The target was 6-carboxy-5,6,7,8-tetrahydropterin synthase from Candidatus Thioglobus sp.

Target sequence: MFVLKIVTDFASAHSLRDYPGDCARLHGHNWTVEMLVESEVLNDVGIAIDFREIKKQTKAVAKRLDHQYLNDIAPFDKLNPTAENIAKYFYEEVGQLINNQDVRVREVIIWETSRASVSYSQGKS

Starting nanobody, numbered sequentially along the chain: QVQLVESGGGLVQAEGSLRLSCLVSGDISDIYGMGWYRQAPGKQREFVARISAYGYITYADSVRGRFTISKDNSKKTLYLQMGSLQPEDTAVYYCRLNSRRDYWGQGTQVTVSS

Structure prediction before any mutation:
């Protein structure tokens, strides 16, 4: 099993609806996105999937959120823009772009700060 | 278990319209998105349109402005409204459902005559 990882980022503002702390007010983060993709198959040159392809699709999804107030854009106009929901958003949106019979998104890690992250994956148990 | 059944294909003259349907049956969770692909004789299967679980829609450049993808969750049906059809749109059209596994329909033939 090969696991490929790329790291990218975006900057956005959000506020957490129905939250009793300071995060209920408008504030911003420089979000770090770690995209982990798995495969058991290599091509003729020994590559599972090009890192540029993972990076391209992850950046395309990140561009939807970059320099935005997340609460104003779908799906976060209805879904609370928590780190958990952002992680799931990247997992599903990048997955539908790159997943095939050989390659699939394994895990997404969203860093809200340099010291706090959320991981989303679908269990194989 | 999960099946995708396309319908609505046929023979149509250039500049005509067709609406393709894809009925999803079976028990499936964690749908990441659905889409349409097509394959002309002697060519590779190519992307046409997709709609993600969160409703983000993408079209191939060759169909943008002419085709419209939509879904009806209550009927478990994906649609492709095809307008301004041209002979180069002639292909077998496949429904794809993205989840942890890929699911493909058997395809429906679309033939556009000049």
């Amino acid at each position: 099993m090969f696991v490929l990882k790329i790291v990218t980022d975006f900057a956005s503002a959000h506020s957490l609806r129905d939250y009793p702390g300071d995060c209920a007010r408008l504030h911003g983060h420089n979000w770090t996105v770690e995209m982990l993709v798995e495969s058991e198959v290599l091509n003729d040159v020994g590559i599972a999937i090009d890192f540029r392809e993972i990076k391209k699709q992850t950046k395309a999804v990140a561009k939807r959120l970059d320099h935005q107030y997340l609460n104003d854009i779908a799906p976060f106009d209805k879904l609370n823009p928590t780190a958990e929901n952002i992680a799931k958003y990247f997992y599903e949106e990048v997955g539908q772009l790159i997943n095939n019979q050989d390659v699939r998104v394994r895990e997404v890690i969203i860093w809200e700060t340099s010291r706090a992250s959320v991981s989303y994956s679908q269990g194989k148990s | 278990q999960v099946q995708l059944v396309e319908s609505g294909g046929g023979l149509v003259q250039a500049e005509g319209s067709l609406r393709l349907s894809c009925l999803v049956s079976g028990d499936i969770s964690d749908i990441y998105g659905m889409g349409w692909y097509r394959q002309a004789p002697g060519k590779q299967r190519e992307f046409v349109a997709r709609i993600s679980a969160y409703g983000y829609i993408t079209y191939a450049d060759s169909v943008r402005g002419r085709f419209t993808i939509s879904k009806d969750n209550s009927k478990k049906t994906l649609y492709l409204q095809m307008g301004s059809l041209q002979p180069e749109d002639t292909a077998v059209y496949y429904c794809r459902l993205n989840s942890r596994r890929d699911y493909w329909g058997q395809g429906t033939q679309v033939t556009v005559s000049s």

All structures and binding outcomes described here were computed, not measured.

## Design 1: R100->E

R100->E, in the binder's CDR3, was predicted to be neutral. The arginine had rested against target Q122, whereas the glutamate made a backbone hydrogen bond to target R104. Tolerance of a charge reversal suggested that the positive charge mattered little in this pose. The starting nanobody remained the running best.

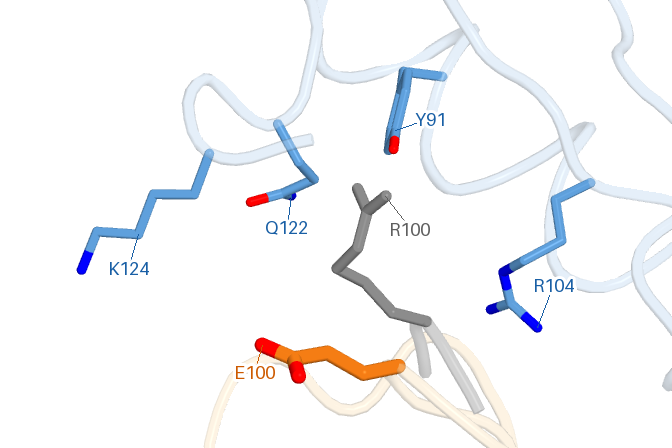
R100->E near target Y91, R104, Q122 and K124, with the old side chain gray, the new one orange and target residues blue. In every panel, a dashed line is a polar contact in that particular model; the text goes by what most predictions agree on, which may be fewer bonds.

## Design 2: I31->T

In CDR1, I31->T was predicted to be harmless, though no improvement. Neither side chain touched the target consistently. Next door, binder Y32 traded contacts with target Y91 and Q122 for hydrogen bonds to target N99 and R104. The substitution was not kept.

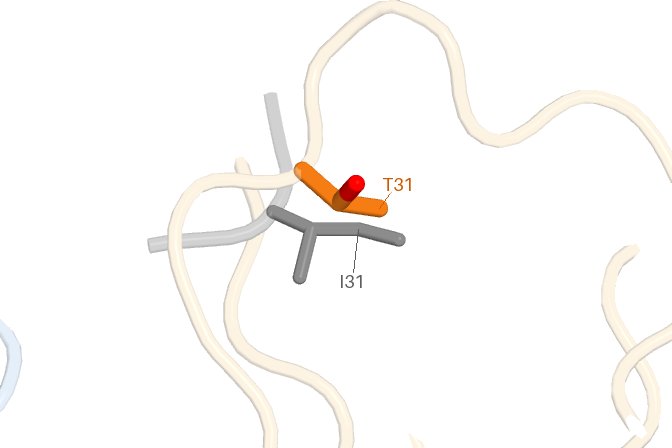
I31->T, with no target residue near enough to draw.

## Design 3: Y54->L

The CDR2 substitution Y54->L was predicted to stabilize the complex and became the running best. Tyrosine had lain against target P75, Y89, E92 and E93, hydrogen bonding to E92. Leucine instead met target L79, K88, Y89 and E92, with a backbone hydrogen bond to E92.

Its nonpolar side chain may have suited target L79 and the hydrocarbon stem of K88. Contacts also shifted elsewhere, with binder D30 and I31 gaining backbone hydrogen bonds to target Q122, so the benefit need not have been local.

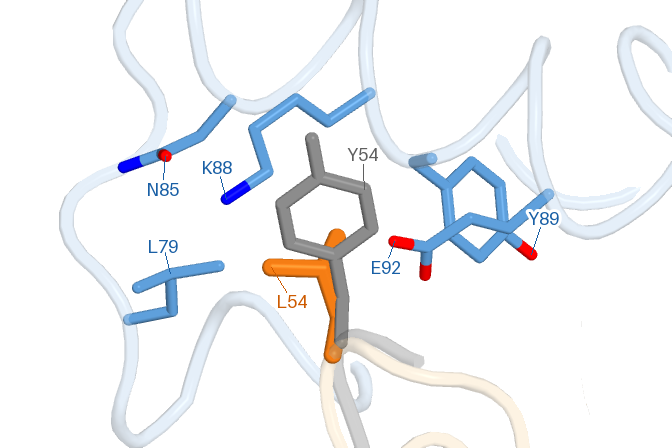
Y54->L near target L79, K88, Y89 and E92, with the old binder overlaid on the new pose.

## Design 4: Y32->F

Y32->F was predicted to be highly deleterious. In the running best, this CDR1 tyrosine nestled against target Y91, E92, G95 and N99, and hydrogen bonded to Y91, R104 and the V105 backbone. Phenylalanine, which lacks only the hydroxyl, gave no reliable pose, suggesting that this polar group helped anchor the loop.

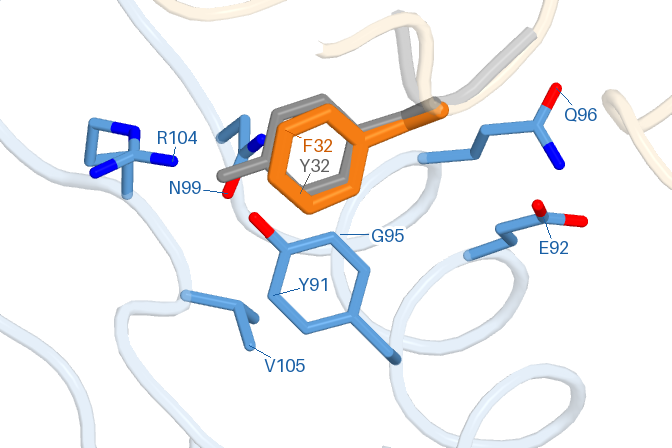
Y32->F among target Y91, E92, G95, N99, R104 and V105.

## Design 5: S99->N

S99->N, in CDR3, was predicted to destabilize the complex severely. Serine had only grazed target N99, yet with asparagine the binder could not be placed confidently. So slight a contact did not explain the loss.

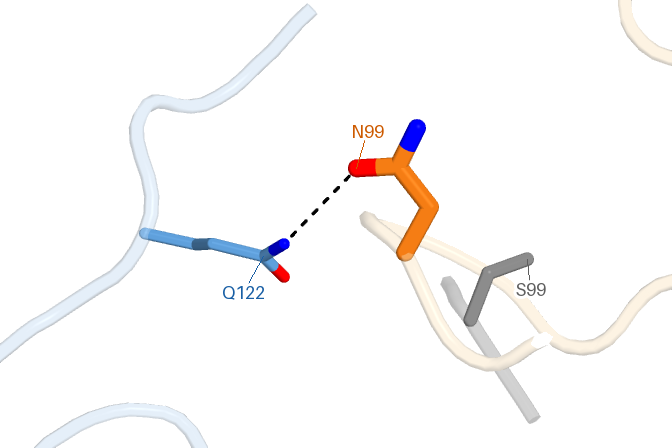
S99->N beside target Q122.

## Design 6: D30->S

For D30->S, the predicted effect was very harmful. The CDR1 aspartate had leaned on target Q122 and made a backbone hydrogen bond to it, while the serine variant had no dependable pose. Serine can make the same backbone bond, so the aspartate's size or charge may have mattered.

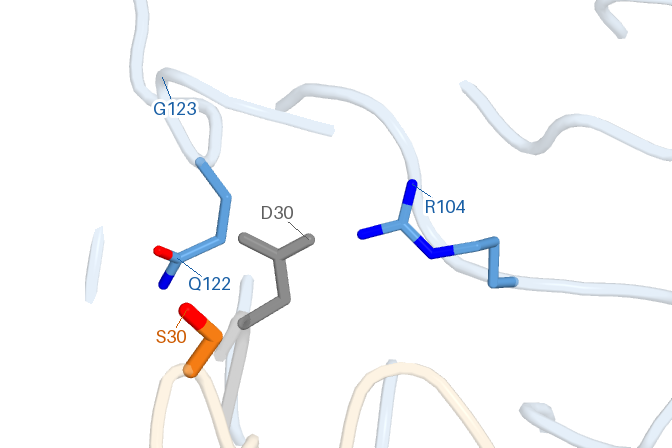
D30->S near target R104, Q122 and G123.

## Design 7: R50->M

R50->M was predicted to be strongly deleterious. This CDR2 arginine had touched target Q96 while sitting near the like charge of target R64. Methionine removed that possible repulsion but yielded no credible pose. Arginine's reach or polarity perhaps outweighed the cost of a positive neighbour.

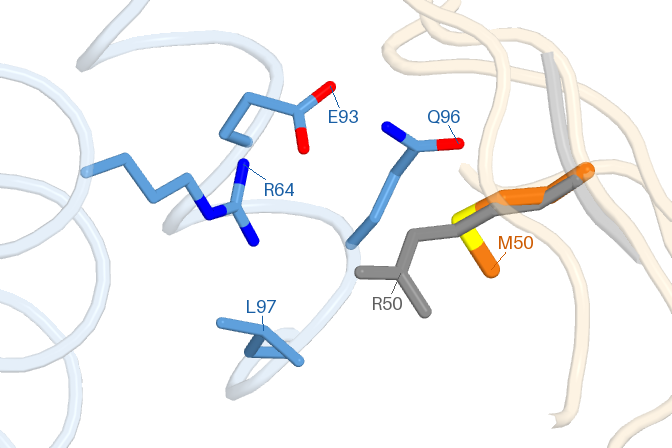
R50->M near target R64, E93, Q96 and L97, with the variant overlaid on the earlier pose.

## Design 8: Y56->L

Y56->L was predicted to be highly beneficial, and it joined L54 in the running best. Leucine kept the tyrosine's contacts with target A74, Y89 and E93 but gave up P75. In CDR1, binder I31 settled against target Y91 and Q122 as the backbone bonds to Q122 disappeared. A smaller nonpolar side chain may have let the binder seat itself better in this pose.

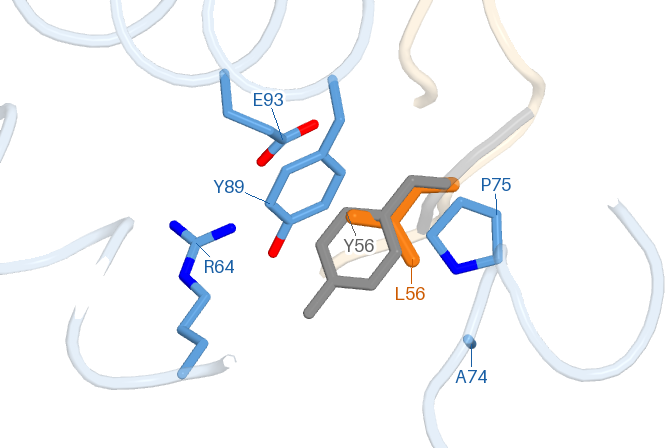
Y56->L near target R64, A74, P75, Y89 and E93.

## Design 9: L54->Y/G55->D/L56->Y

Together, L54->Y/G55->D/L56->Y were predicted to be helpful, and all three were carried forward. Binder Y54 returned to target P75, Y89, E92 and E93, hydrogen bonding to E92, and binder Y56 lay against target R64. Binder Y32 regained its hydrogen bond to target Q122 and lost the one to Y91.

With both tyrosines restored, the running best differed from the start only by G55->D. Neither glycine nor aspartate made a lasting contact there, so direct contacts did not explain the gain. Aspartate may have restricted a loop that glycine left flexible.

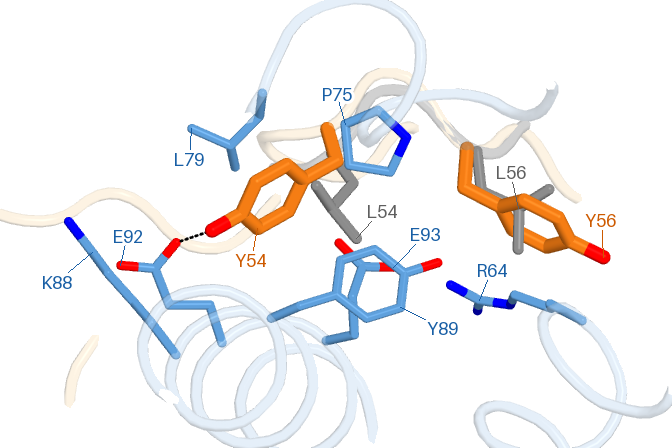
L54->Y/L56->Y near target R64, P75, Y89, E92 and E93, with the old binder overlaid on the new pose.

## Design 10: I28->V/Y32->F/S99->N

The combination I28->V/Y32->F/S99->N was predicted to be harmful. Binder position 28 still made no stable contact, and position 99 kept its backbone hydrogen bond to target N99. Binder Y32 had engaged target Y91, E92, G95, Q96 and Q122, but phenylalanine merely brushed Q96. That was a plausible cause, although this design could not separate the three substitutions.

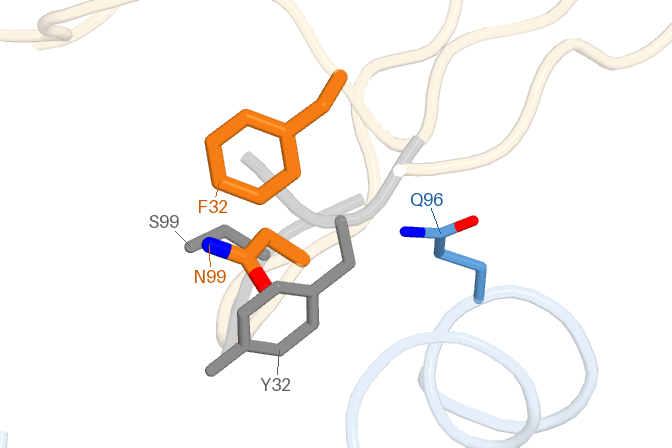
Y32->F/S99->N near target Q96, with the old binder overlaid on the new pose.

## Design 11: Y32->H

Y32->H was predicted to destabilize the complex greatly. Histidine kept the packing against target Y91, E92, G95 and Q96, and replaced the hydrogen bond to Q122 with bonds to N99 and the Y91 and E92 backbones. Elsewhere, binder Y54 and N98 each lost a hydrogen bond. New polar contacts apparently could not replace a hydroxyl held at tyrosine's reach.

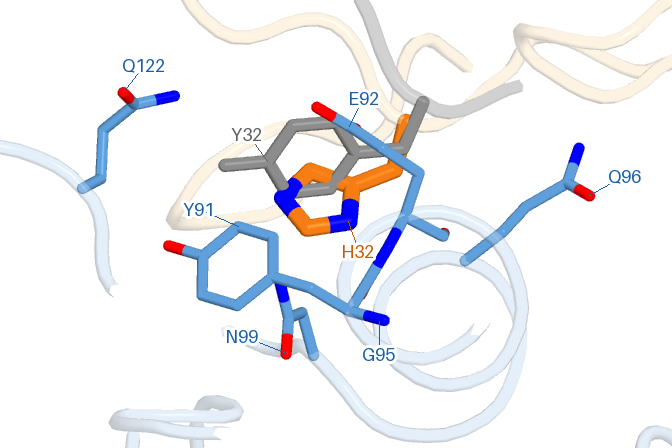
Y32->H among target Y91, E92, G95, Q96, N99 and Q122.

## Design 12: R100->K

R100->K was predicted to be very harmful. Arginine, although close to the positive target R104, had hydrogen bonded to the backbones of target Q122 and G123. Lysine kept the G123 bond but only rested against Q122, and binder N98 and R101 also lost contacts. Arginine's forked tip probably mattered for bridging two backbone groups, a role it lacked when glutamate was tolerated in Design 1.

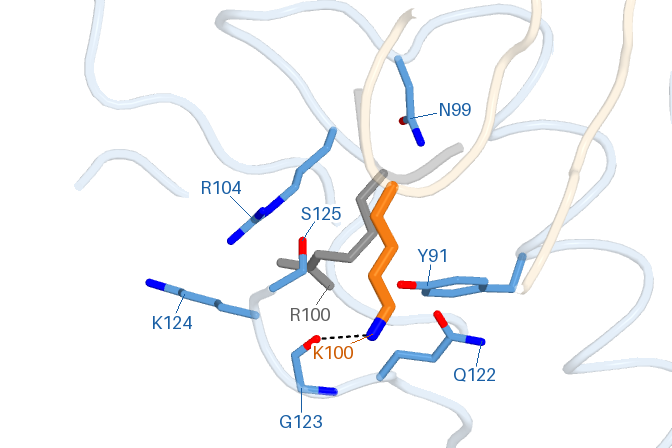
R100->K near target R104, Q122, G123 and K124.

## Design 13: Y54->R

With Y54->R, the complex was predicted to be greatly destabilized. Tyrosine had covered target P75, Y89, E92 and E93, whereas arginine gave no trustworthy pose. Despite the two glutamates, this region seemed to prefer a ring or a nonpolar group, such as the earlier leucine, to a positive charge.

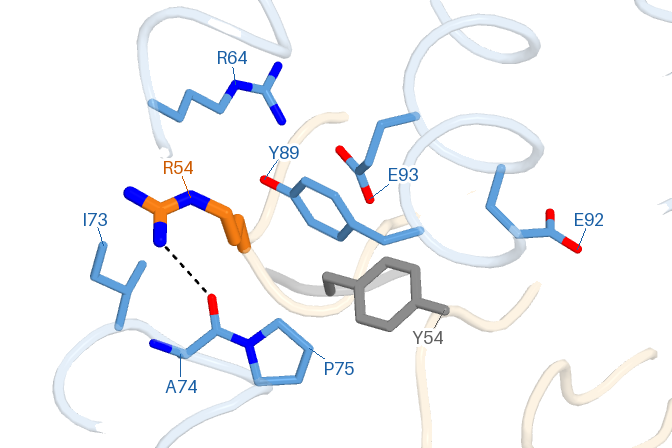
Y54->R near target R64, P75, Y89, E92 and E93.

## Design 14: N98->L

In CDR3, N98->L was predicted to be severely deleterious. Asparagine had sat against target Q96 and hydrogen bonded to the backbones of target Q96 and N99. Leucine is similar in size, but its side chain cannot make those bonds, which may be why no convincing pose emerged.

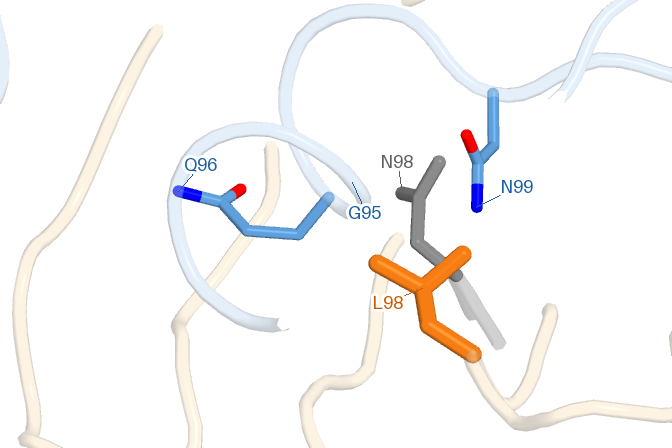
N98->L beside target G95, Q96 and N99.

## Design 15: Y56->I

Y56->I was predicted to be highly harmful. Tyrosine had pressed against target R64, while isoleucine only skimmed R64, Y89 and E93. Binder Y32 also lost its packing against target G95 and Q96. Leucine had been favored here alongside L54, so the difference could reflect isoleucine's branching near the backbone or the altered CDR2 around it.

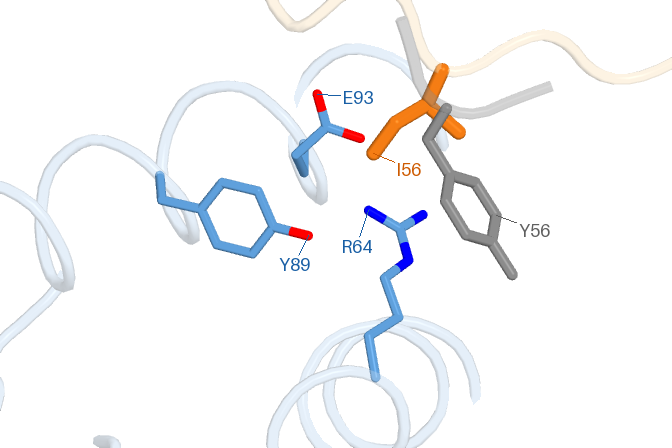
Y56->I near target R64, Y89 and E93.

## Design 16: R101->Y

R101->Y was predicted to destabilize the complex. Arginine had lain against target Q101, but tyrosine made only glancing contact with target R104. Binder R100 gained a salt bridge to target E38, which apparently did not offset losses that included binder N98's bond to the target N99 backbone.

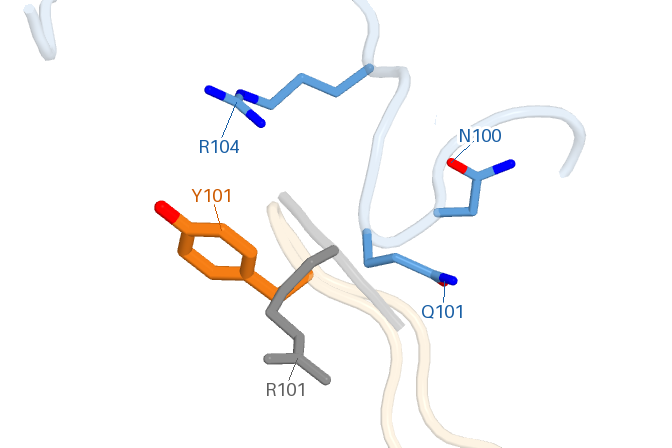
R101->Y near target N100, Q101 and R104.

## Design 17: I28->V/Y32->F/R96->K

As a set, I28->V/Y32->F/R96->K was predicted to be deleterious. Phenylalanine fitted against target Y91, E92, G95 and Q122 but lacked the hydrogen bond to Q122. Lysine lost the arginine's faint contact with target N99 and N100, and valine, like isoleucine, made no lasting contact. Binder N98 also lost both bonds to the target backbone. No single substitution could be blamed.

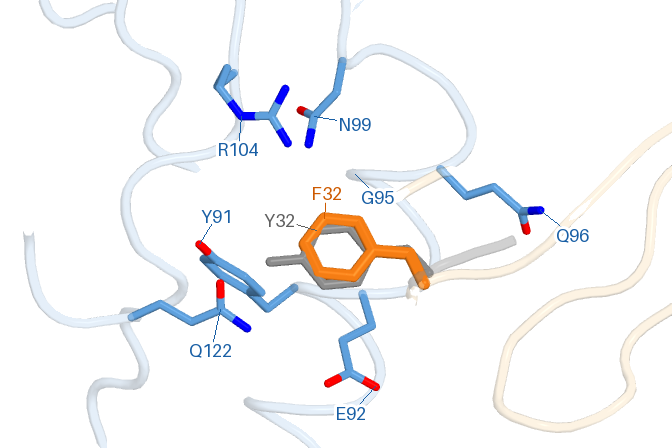
Y32->F among target Y91, E92, G95, Q96 and Q122.

## Design 18: Y56->E

Y56->E was predicted to destabilize the complex sharply. Tyrosine had rested on target R64, and although glutamate could in principle pair with that arginine, no reliable pose was found. Packing surface seemed to count for more here than an opposite charge.

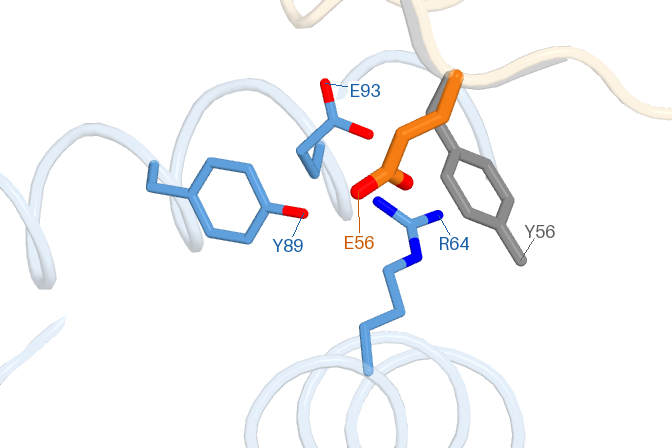
Y56->E near target R64, Y89 and E93, with the variant overlaid on the earlier pose.

## The overall best

Design 9 was the best overall: QVQLVESGGGLVQAEGSLRLSCLVSGDISDIYGMGWYRQAPGKQREFVARISAYDYITYADSVRGRFTISKDNSKKTLYLQMGSLQPEDTAVYYCRLNSRRDYWGQGTQVTVSS

Its one net substitution, G55->D, was predicted to be highly beneficial relative to the start, and its interface was modelled with confidence.

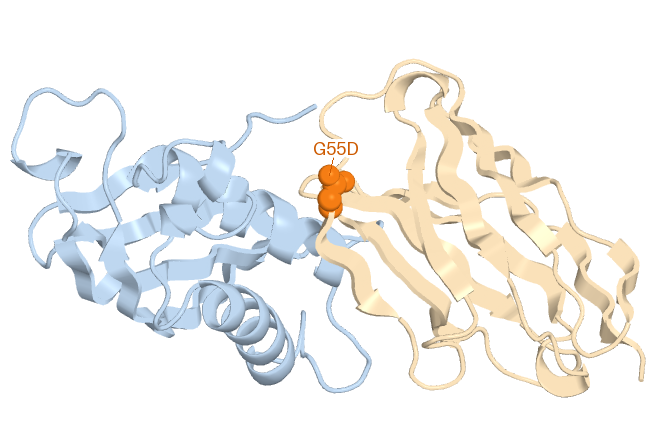
The whole complex, with the target pale blue, the binder pale orange and the G55->D side chain as orange spheres.

## What the predictions favored

The predictions favored a binder that gripped the target's helical stretch from Y89 to L97 with two tyrosines. Binder Y32 needed both its ring and its hydroxyl, while binder Y54 covered target P75 and Y89 and bonded to E92. A third tyrosine, binder Y56, lay on target R64. Leucines at binder positions 54 and 56 were beneficial with G55, but tyrosines flanking D55 did better still.

In CDR3, the predictions favored polar side chains that reached the target backbone: asparagine at 98 for target Q96 and N99, and arginine at 100 for target Q122 and G123. They also supported keeping binder R101, along with D30, R50 and S99, although those three were changed singly only in the L54 design.

The changes to avoid were arginine at binder position 54, glutamate or isoleucine at 56, and seemingly conservative swaps that removed or moved a hydrogen-bonding group, such as Y32->F, Y32->H, N98->L and R100->K.